# Nanobody swaps against a Xenorhabdus AMP-binding enzyme domain

The target was an AMP-binding enzyme C-terminal domain-containing protein from Xenorhabdus bovienii.

Target sequence: MYHHYEFLFSLELENILSNYPGILAAAVVAKPDLHWGEVPHAFIELEENSSVTEIELDNYMLSIIARYKRPKGYTFLILPRNTNGKIIKEQLRNIIMNSK

Starting nanobody, numbered sequentially along the chain: QVQLQESGGGLVQAGGSLRLSCAASGRIDDLYTMGWFRQAPGKEREFVAAILLLNGATKYVDSVKGRFTISRDNSKNTVYLEMNSLKPEDTAVYYCGAIELSRFRGYRASSWSYWGQGTQVTVSS

Backbone model:
């Protein structure tokens, strides 16, 4: 159930975010939430010269998708990748679990 | 409250190598990104390479890919820049920078939180 929700929403959100100018890549994982159980959290890697902000992305997502699917938070970072270039979501989940 | 100290700069012939070090002290943890920027005379400080301390993920400017390697020690207190196949256009003052994950917004020097004093790298032709 938990991973099933993440799979269904993460691909849609990642595709939408990756189409925004200035975003090199996006990864969406589930973040625990006291009220909803889990909410989407977006990890964003910017293109080298980009200045995209959380406010811009949230406004963009509001214009495209249902409010409940929208990421509750955004973290900008260098995305961790394996030797095949694939984003390592387990490391992103570890960032969420070690936050606070 | 993060202090950064660069070392390892110098004069080298084209095609040569140098290793820069950046020692970090103060309130730094693995949720920081550290990196190297450089500034040639009359130019803005530009991004060279960065590493996220938590997991070792790296980013390089295209002009140094395959020639420069950023790395960290196991204590995460020191970051290195191995510079190989140096060219005259690599001549600059190299600065170590650091920024908290929560404030990271890309590779513009103006957005980074902490800086060292710089170390000169001069590549003669």
């Amino acid at each position: 159930m938990y991973h099933h929700y993440e799979f269904l929403f993460s691909l849609e959100l990642e595709n939408i975010l990756s189409n925004y100018p200035g975003i090199l890549a996006a990864a969406v994982v589930a973040k625990p939430d006291l009220h909803w159980g889990e909410v989407p959290h977006a990890f964003i890697e910017l293109e080298e010269n980009s200045s995209v902000t959380e406010i811009e992305l949230d406004n963009y997502m509001l214009s495209i998708i249902a409010r409940y699917k929208r990421p509750k938070g955004y973290t900008f970072l260098i995305l961790p990748r394996n030797t095949n270039g694939k984003i390592i979501k387990e490391q992103l989940r570890n960032i969420i679990m070690n936050s606070k | 409250q993060v202090q950064l100290q660069e070392s390892g700069g110098g004069l080298v012939q084209a095609g040569g190598s140098l290793r820069l070090s950046c020692a970090a002290s103060g309130r730094i943890d693995d949720l920081y990104t550290m990196g190297w920027f450089r500034q040639a005379p009359g130019k803005e400080r530009e991004f060279v390479a960065a590493i996220l301390l938590l997991n070792g993920a790296t980013k390089y400017v295209d002009s140094v890919k395959g020639r420069f390697t950023i790395s960290r020690d196991n204590s995460k207190n020191t970051v290195y820049l191995e510079m190989n196949s140096l060219k005259p256009e690599d001549t600059a003052v190299y600065y170590c920078g650091a920024i908290e994950l929560s404030r990271f917004r890309g590779y513009r020097a103006s957005s980074w939180s902490y800086w060292g004093q710089g170390t000169q790298v001069t590549v003669s032709s």

All structures and outcomes here were computed, and none was confirmed by experiment.

## CDR1 and the CDR3 contact with the target's Phe76

The first mutant carried Tyr32→Phe in the nanobody's CDR1, where the tyrosine had no steady target contact. Predicted binding stayed about level, so the starting design remained the parent. Phenylalanine made no steady contact either, suggesting that the lost hydroxyl mattered little.

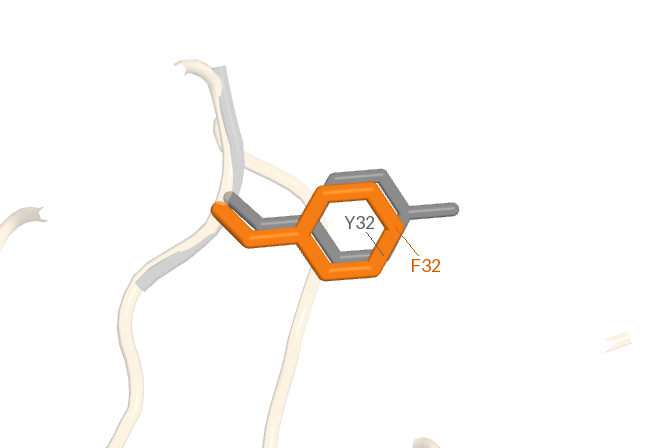
Tyr32→Phe, with no target residue near enough to draw; close-ups show the old side chain gray, the new one orange and target residues blue. The close-ups each come from a single predicted structure, whose polar contacts are dashed; the text counts only contacts that most of the models share.

The next mutant combined Thr58→Ser in CDR2 with Phe104→Leu and Arg108→His in CDR3. Phe104 had rested against the target's Phe76 and Leu77, while Thr58 grazed target Ile78 and Arg108 grazed target Asn49 and Ser51. With these swaps, predicted binding weakened sharply. No reliable pose emerged, and the loss could not be assigned to one swap.

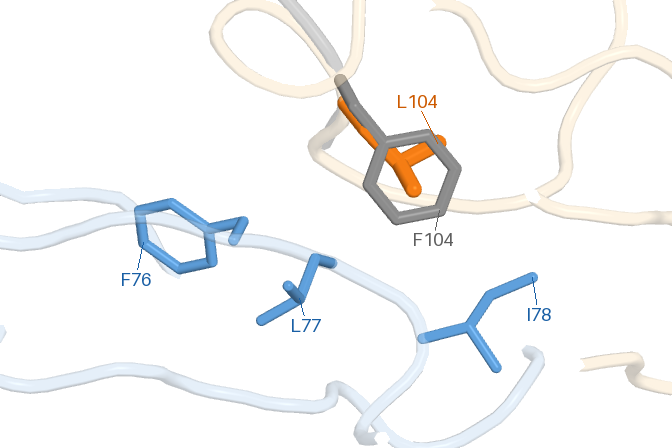
Phe104→Leu, laid onto the parent's pose, beside target Phe76, Leu77 and Ile78.

Ser113→Asp changed a CDR3 residue with no steady hold on the target. The modelled complex was essentially no different, and the parent stayed. Aspartate also made no lasting contact, so its charge probably lay too far away to matter.

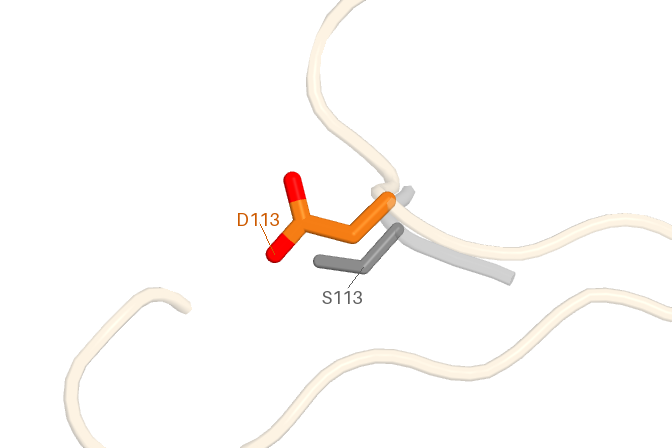
Ser113→Asp, with no target residue near enough to draw.

Phe104→Val, made alone, replaced the ring lying against target Phe76 and Leu77. Predicted binding fell steeply, and the nanobody could not be placed with confidence. Valine is hydrophobic but short, and probably could not cover the surface that the flat ring had buried.

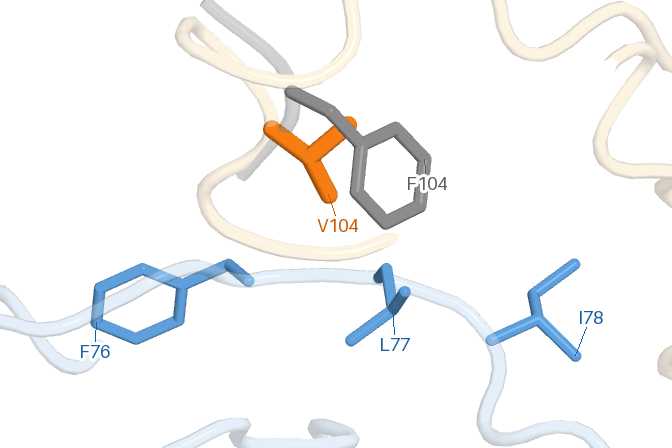
Phe104→Val beside target Phe76, Leu77 and Ile78.

Phe104→Ile came with Arg108→Ser and Ser113→Thr, changing the same ring, the arginine skimming target Asn49 and Ser51, and a serine outside the interface. The predicted interaction weakened greatly, leaving no trustworthy pose. The swaps could not be separated, although the result fitted the valine mutant's suggestion that position 104 needed its ring.

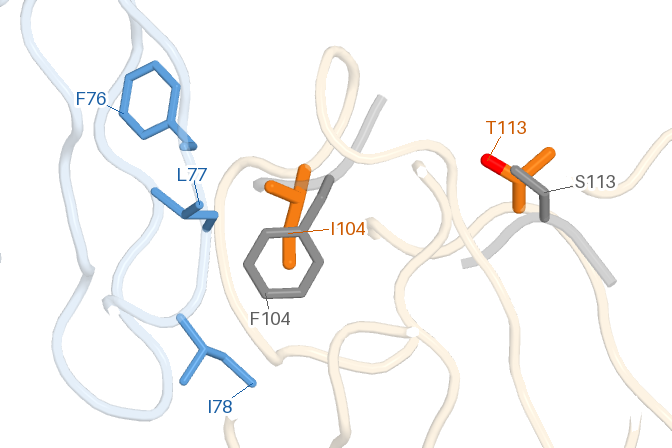
Phe104→Ile and Ser113→Thr, with target Phe76, Leu77 and Ile78.

## Around the target's Leu77 and Ile78

Ala57→Leu enlarged a CDR2 residue that sat against the target's Ile78. The complex was predicted to be far weaker, with no dependable pose. Alanine's methyl group may already have filled the available space.

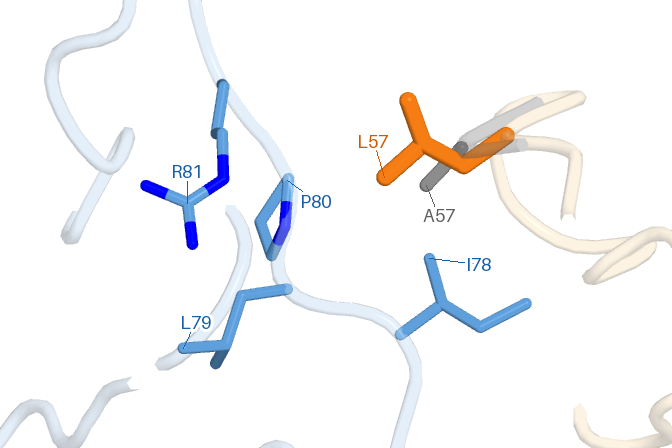
Ala57→Leu beside target Ile78, Leu79, Pro80 and Arg81.

Leu101→Phe altered a CDR3 residue nestled against target Thr75, Leu77 and Ile95. Predicted binding dropped heavily, and no convincing arrangement was found. Both side chains are hydrophobic, so shape was the likelier problem: a rigid ring may not have fitted where the branched leucine had.

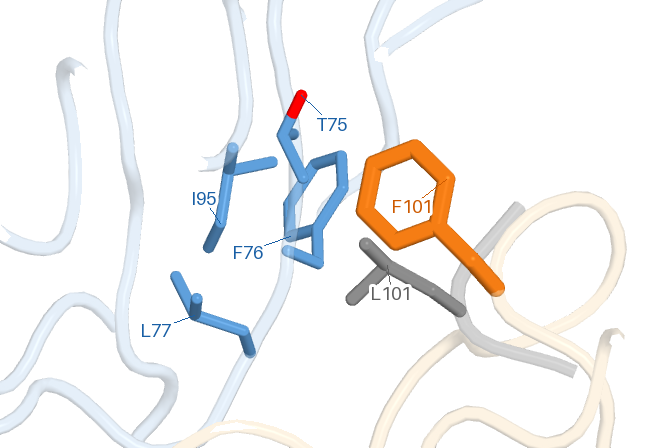
Leu101→Phe, laid onto the parent's pose, among target Thr75, Phe76, Leu77 and Ile95.

Arg108→Glu reversed the charge of the residue brushing target Asn49 and Ser51. This swap greatly weakened predicted binding and left the pose uncertain. Such light contacts hardly explained the loss, but the same target loop carries Glu47 and Glu48, which may have repelled another acid.

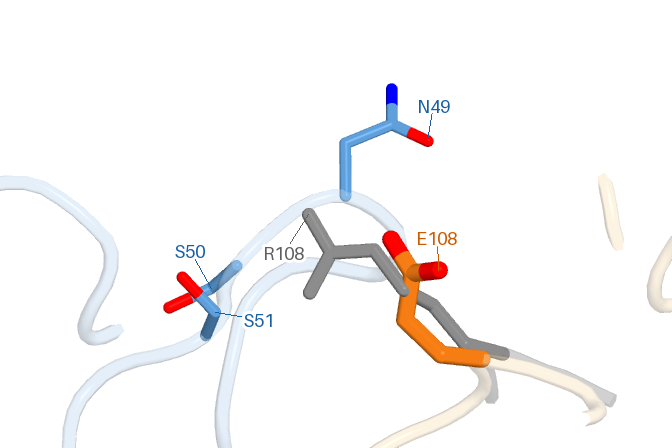
Arg108→Glu near target Asn49, Ser50 and Ser51.

Ala57→Tyr put an aromatic ring in place of the methyl group touching target Ile78. The modelled complex was much weaker and had no settled pose. Leucine and tyrosine differ in chemistry but share bulk, which pointed to crowding at this position.

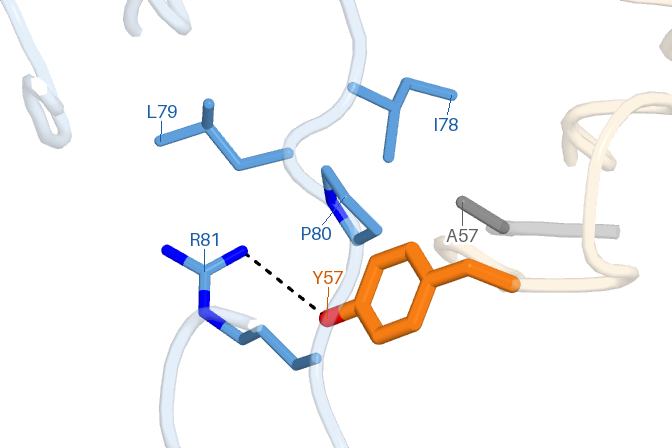
Ala57→Tyr beside target Ile78, Leu79, Pro80 and Arg81.

Another mutant joined Asn55→His in CDR2 with Gly106→Tyr and Tyr107→Gln in CDR3. Asn55 had lain against target Pro80 and Gln91 and hydrogen-bonded to the latter. Gly106 had just reached target Leu46, and Tyr107 had leaned on target Glu48. Predicted binding declined sharply, without a reliable pose. A disturbed hydrogen bond, a stiffer loop or the loss of Tyr107's ring could each have contributed.

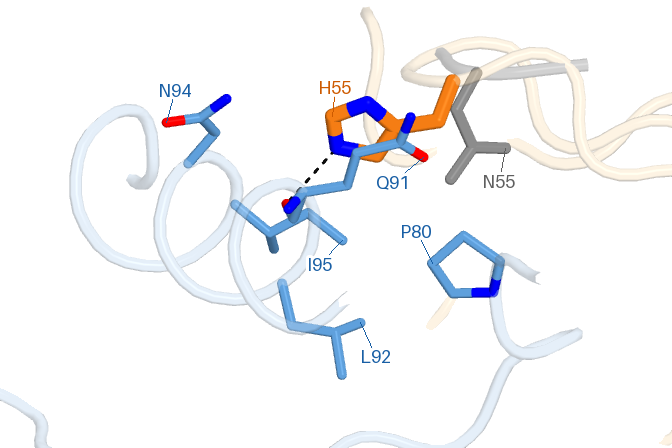
Asn55→His near target Pro80, Gln91, Asn94 and Ile95.

Thr33→Arg lengthened a CDR1 residue in faint contact with target Ile78. Binding was predicted to weaken severely, and the starting design was still the parent. No pose was credible, perhaps because a long, charged side chain was hard to accommodate beside this hydrophobic stretch.

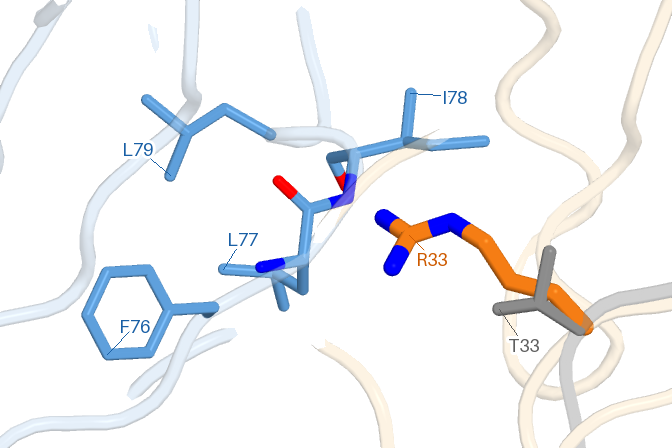
Thr33→Arg, laid onto the parent's pose, near target Phe76, Leu77, Ile78 and Leu79.

## The target's Ile95 helix and Glu48 loop

Leu54→Ile reshaped a CDR2 residue that rested on Ile95 in a target helix. The predicted complex was tighter, and this mutant became the parent. Ile54 kept the Ile95 contact, while the nanobody's Ala57 gained one with target Pro80. Moving the branch closer to the backbone may have seated CDR2 more snugly.

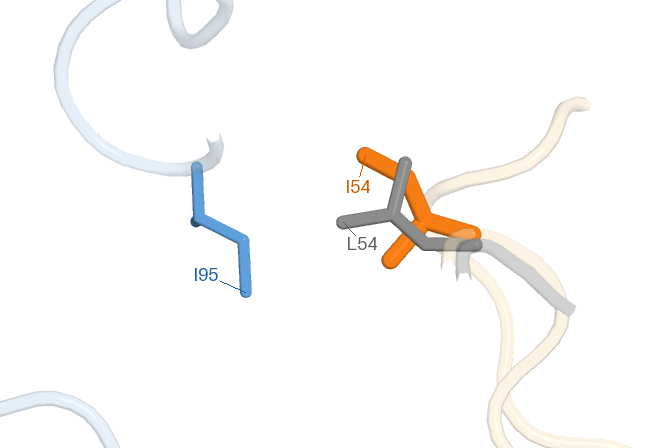
Leu54→Ile beside target Ile95.

Arg108→His was then made alone, at a residue that skimmed target Ser50 and Ser51 in the new parent. Predicted binding hardly moved, and the swap was not kept. Histidine lay against target Asn49 and hydrogen-bonded to the backbone of Asn49 and Ser50, showing that added bonds need not bring a net gain. Since histidine is mostly neutral, avoiding negative charge here seemed more important than supplying positive charge. The result also made this swap a less likely cause of the earlier loss alongside Thr58→Ser and Phe104→Leu, although the parent differed.

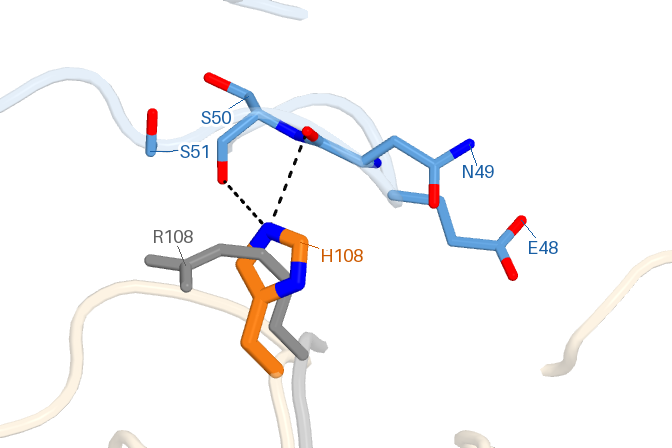
Arg108→His beside target Glu48, Asn49, Ser50 and Ser51.

The following mutant combined Leu52→Val and Asn55→Tyr in CDR2 with Ile99→Val in CDR3. Leu52 had touched target Leu77, Asn55 had hydrogen-bonded to target Gln91, and Ile99 had no steady contact. Predicted binding strengthened, and all three swaps passed into the parent.

Val52 now met target Ile78. Tyr55 hydrogen-bonded to that residue's backbone and spread across target Pro80, Gln91 and Ile95. Elsewhere, the nanobody's Leu101 traded target Thr75 for Ile95, Ile54 lost Ile95, and Ala57 lost Pro80. A ring that both buried surface and anchored its hydroxyl offered a plausible explanation, but no swap was tested alone.

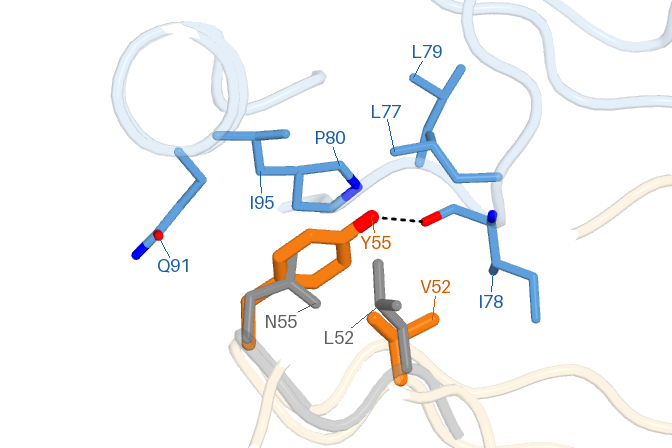
Asn55→Tyr and Leu52→Val among target Leu77, Ile78, Pro80, Gln91 and Ile95.

Ile54→Arg replaced a side chain that no longer had a steady target contact. The modelled complex was tighter, making this mutant the parent. Arg54 lightly touched the target helix at Gln91, Asn94, Ile95 and Asn98. The nanobody's Leu31 gained target Ile95 and Leu101 regained Thr75, while Tyr55 lost Gln91 and Ile95, and Lys59 lost Ile78. A long, flexible, polar side chain may have suited the helix's amide groups, though the gain could also have come from the repacking.

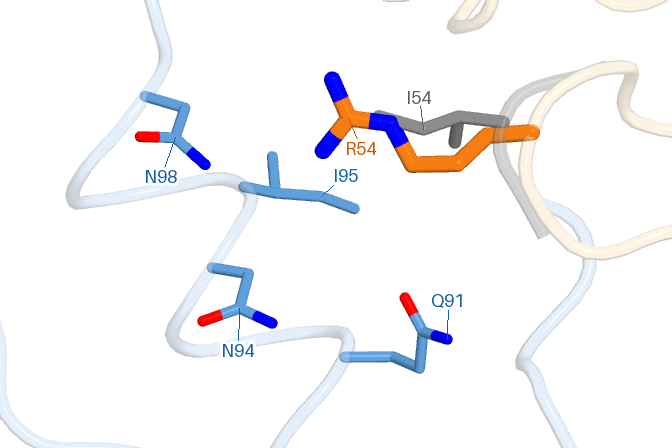
Ile54→Arg beside target Gln91, Asn94, Ile95 and Asn98.

Tyr107→Arg replaced the CDR3 ring that lay against target Glu48 and Ile78. Predicted binding fell sharply, and the parent was retained. The pose became uncertain even though arginine could in principle have paired with Glu48, suggesting that the ring's packing mattered more than a possible salt bridge.

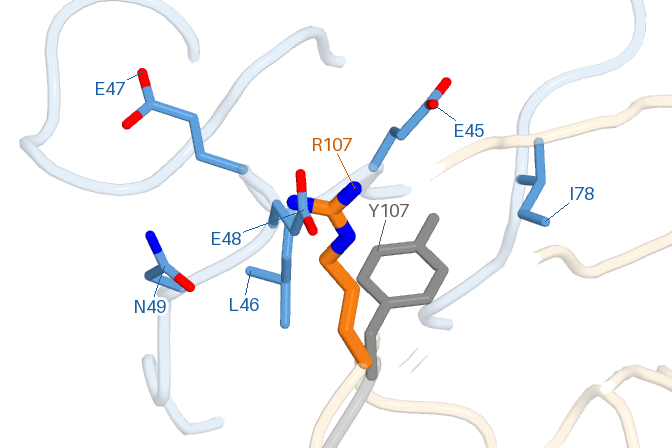
Tyr107→Arg, laid onto the parent's pose, near target Glu45, Glu47, Glu48 and Ile78.

Arg54→Tyr exchanged the side chain brushing target Gln91, Asn94, Ile95 and Asn98. Binding was predicted to weaken, so arginine stayed. Tyr54 found no steady contact, and the nanobody's Leu31 lost target Ile95. The stiffer ring probably could not follow the helix surface as arginine had.

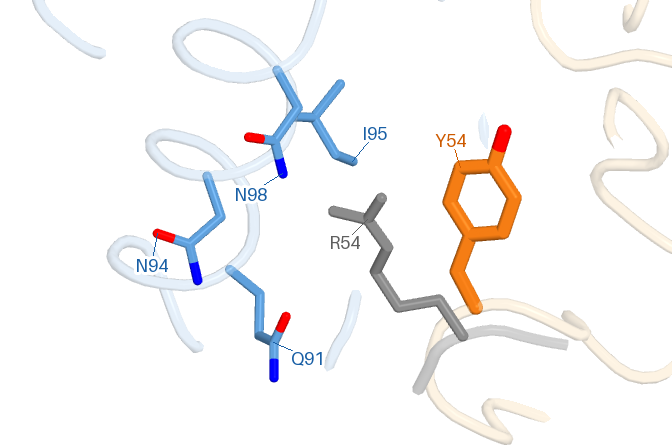
Arg54→Tyr near target Gln91, Asn94, Ile95 and Asn98.

## The interface as a whole

The best design carried Leu52→Val, Leu54→Arg (by way of isoleucine), Asn55→Tyr and Ile99→Val. It had a confidently modelled interface and was predicted to bind far better than the starting nanobody.

Final sequence: QVQLQESGGGLVQAGGSLRLSCAASGRIDDLYTMGWFRQAPGKEREFVAAIVLRYGATKYVDSVKGRFTISRDNSKNTVYLEMNSLKPEDTAVYYCGAVELSRFRGYRASSWSYWGQGTQVTVSS

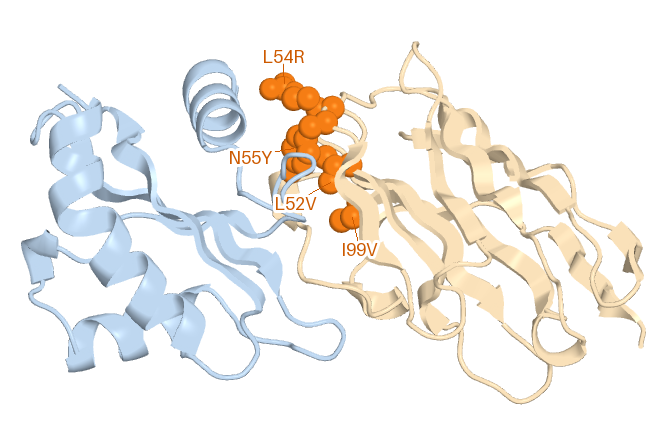
The final complex, with the target pale blue, the nanobody pale orange and side chains that differ from the start as orange spheres.

The predictions favored close, largely hydrophobic packing along the target's Thr75 to Pro80 stretch. In CDR3, that meant leucine at 101 against target Thr75 and Leu77, phenylalanine at 104 against Phe76 and Leu77, and tyrosine at 107 against Glu48 and Ile78. Arg105 also rested on target Phe76, but was never varied.

In CDR2, they favored a small residue at 57 beside target Ile78 and, as part of a combined change, valine at 52 and tyrosine at 55, whose side chain met target Pro80 and the Ile78 backbone. Facing the target helix, long, polar arginine did best at 54, with the nanobody's Leu31 covering target Ile95. In the framework, Val61 touched target Glu48, and Asp62 placed a like charge near it, an untested possible liability.

The predictions argued against bulk at 57, a ring at 101, loss of the rings at 104 and 107, arginine at 33, glutamate at 108 and tyrosine at 54. Single swaps outside the interface, at 32 and 113, made little predicted difference.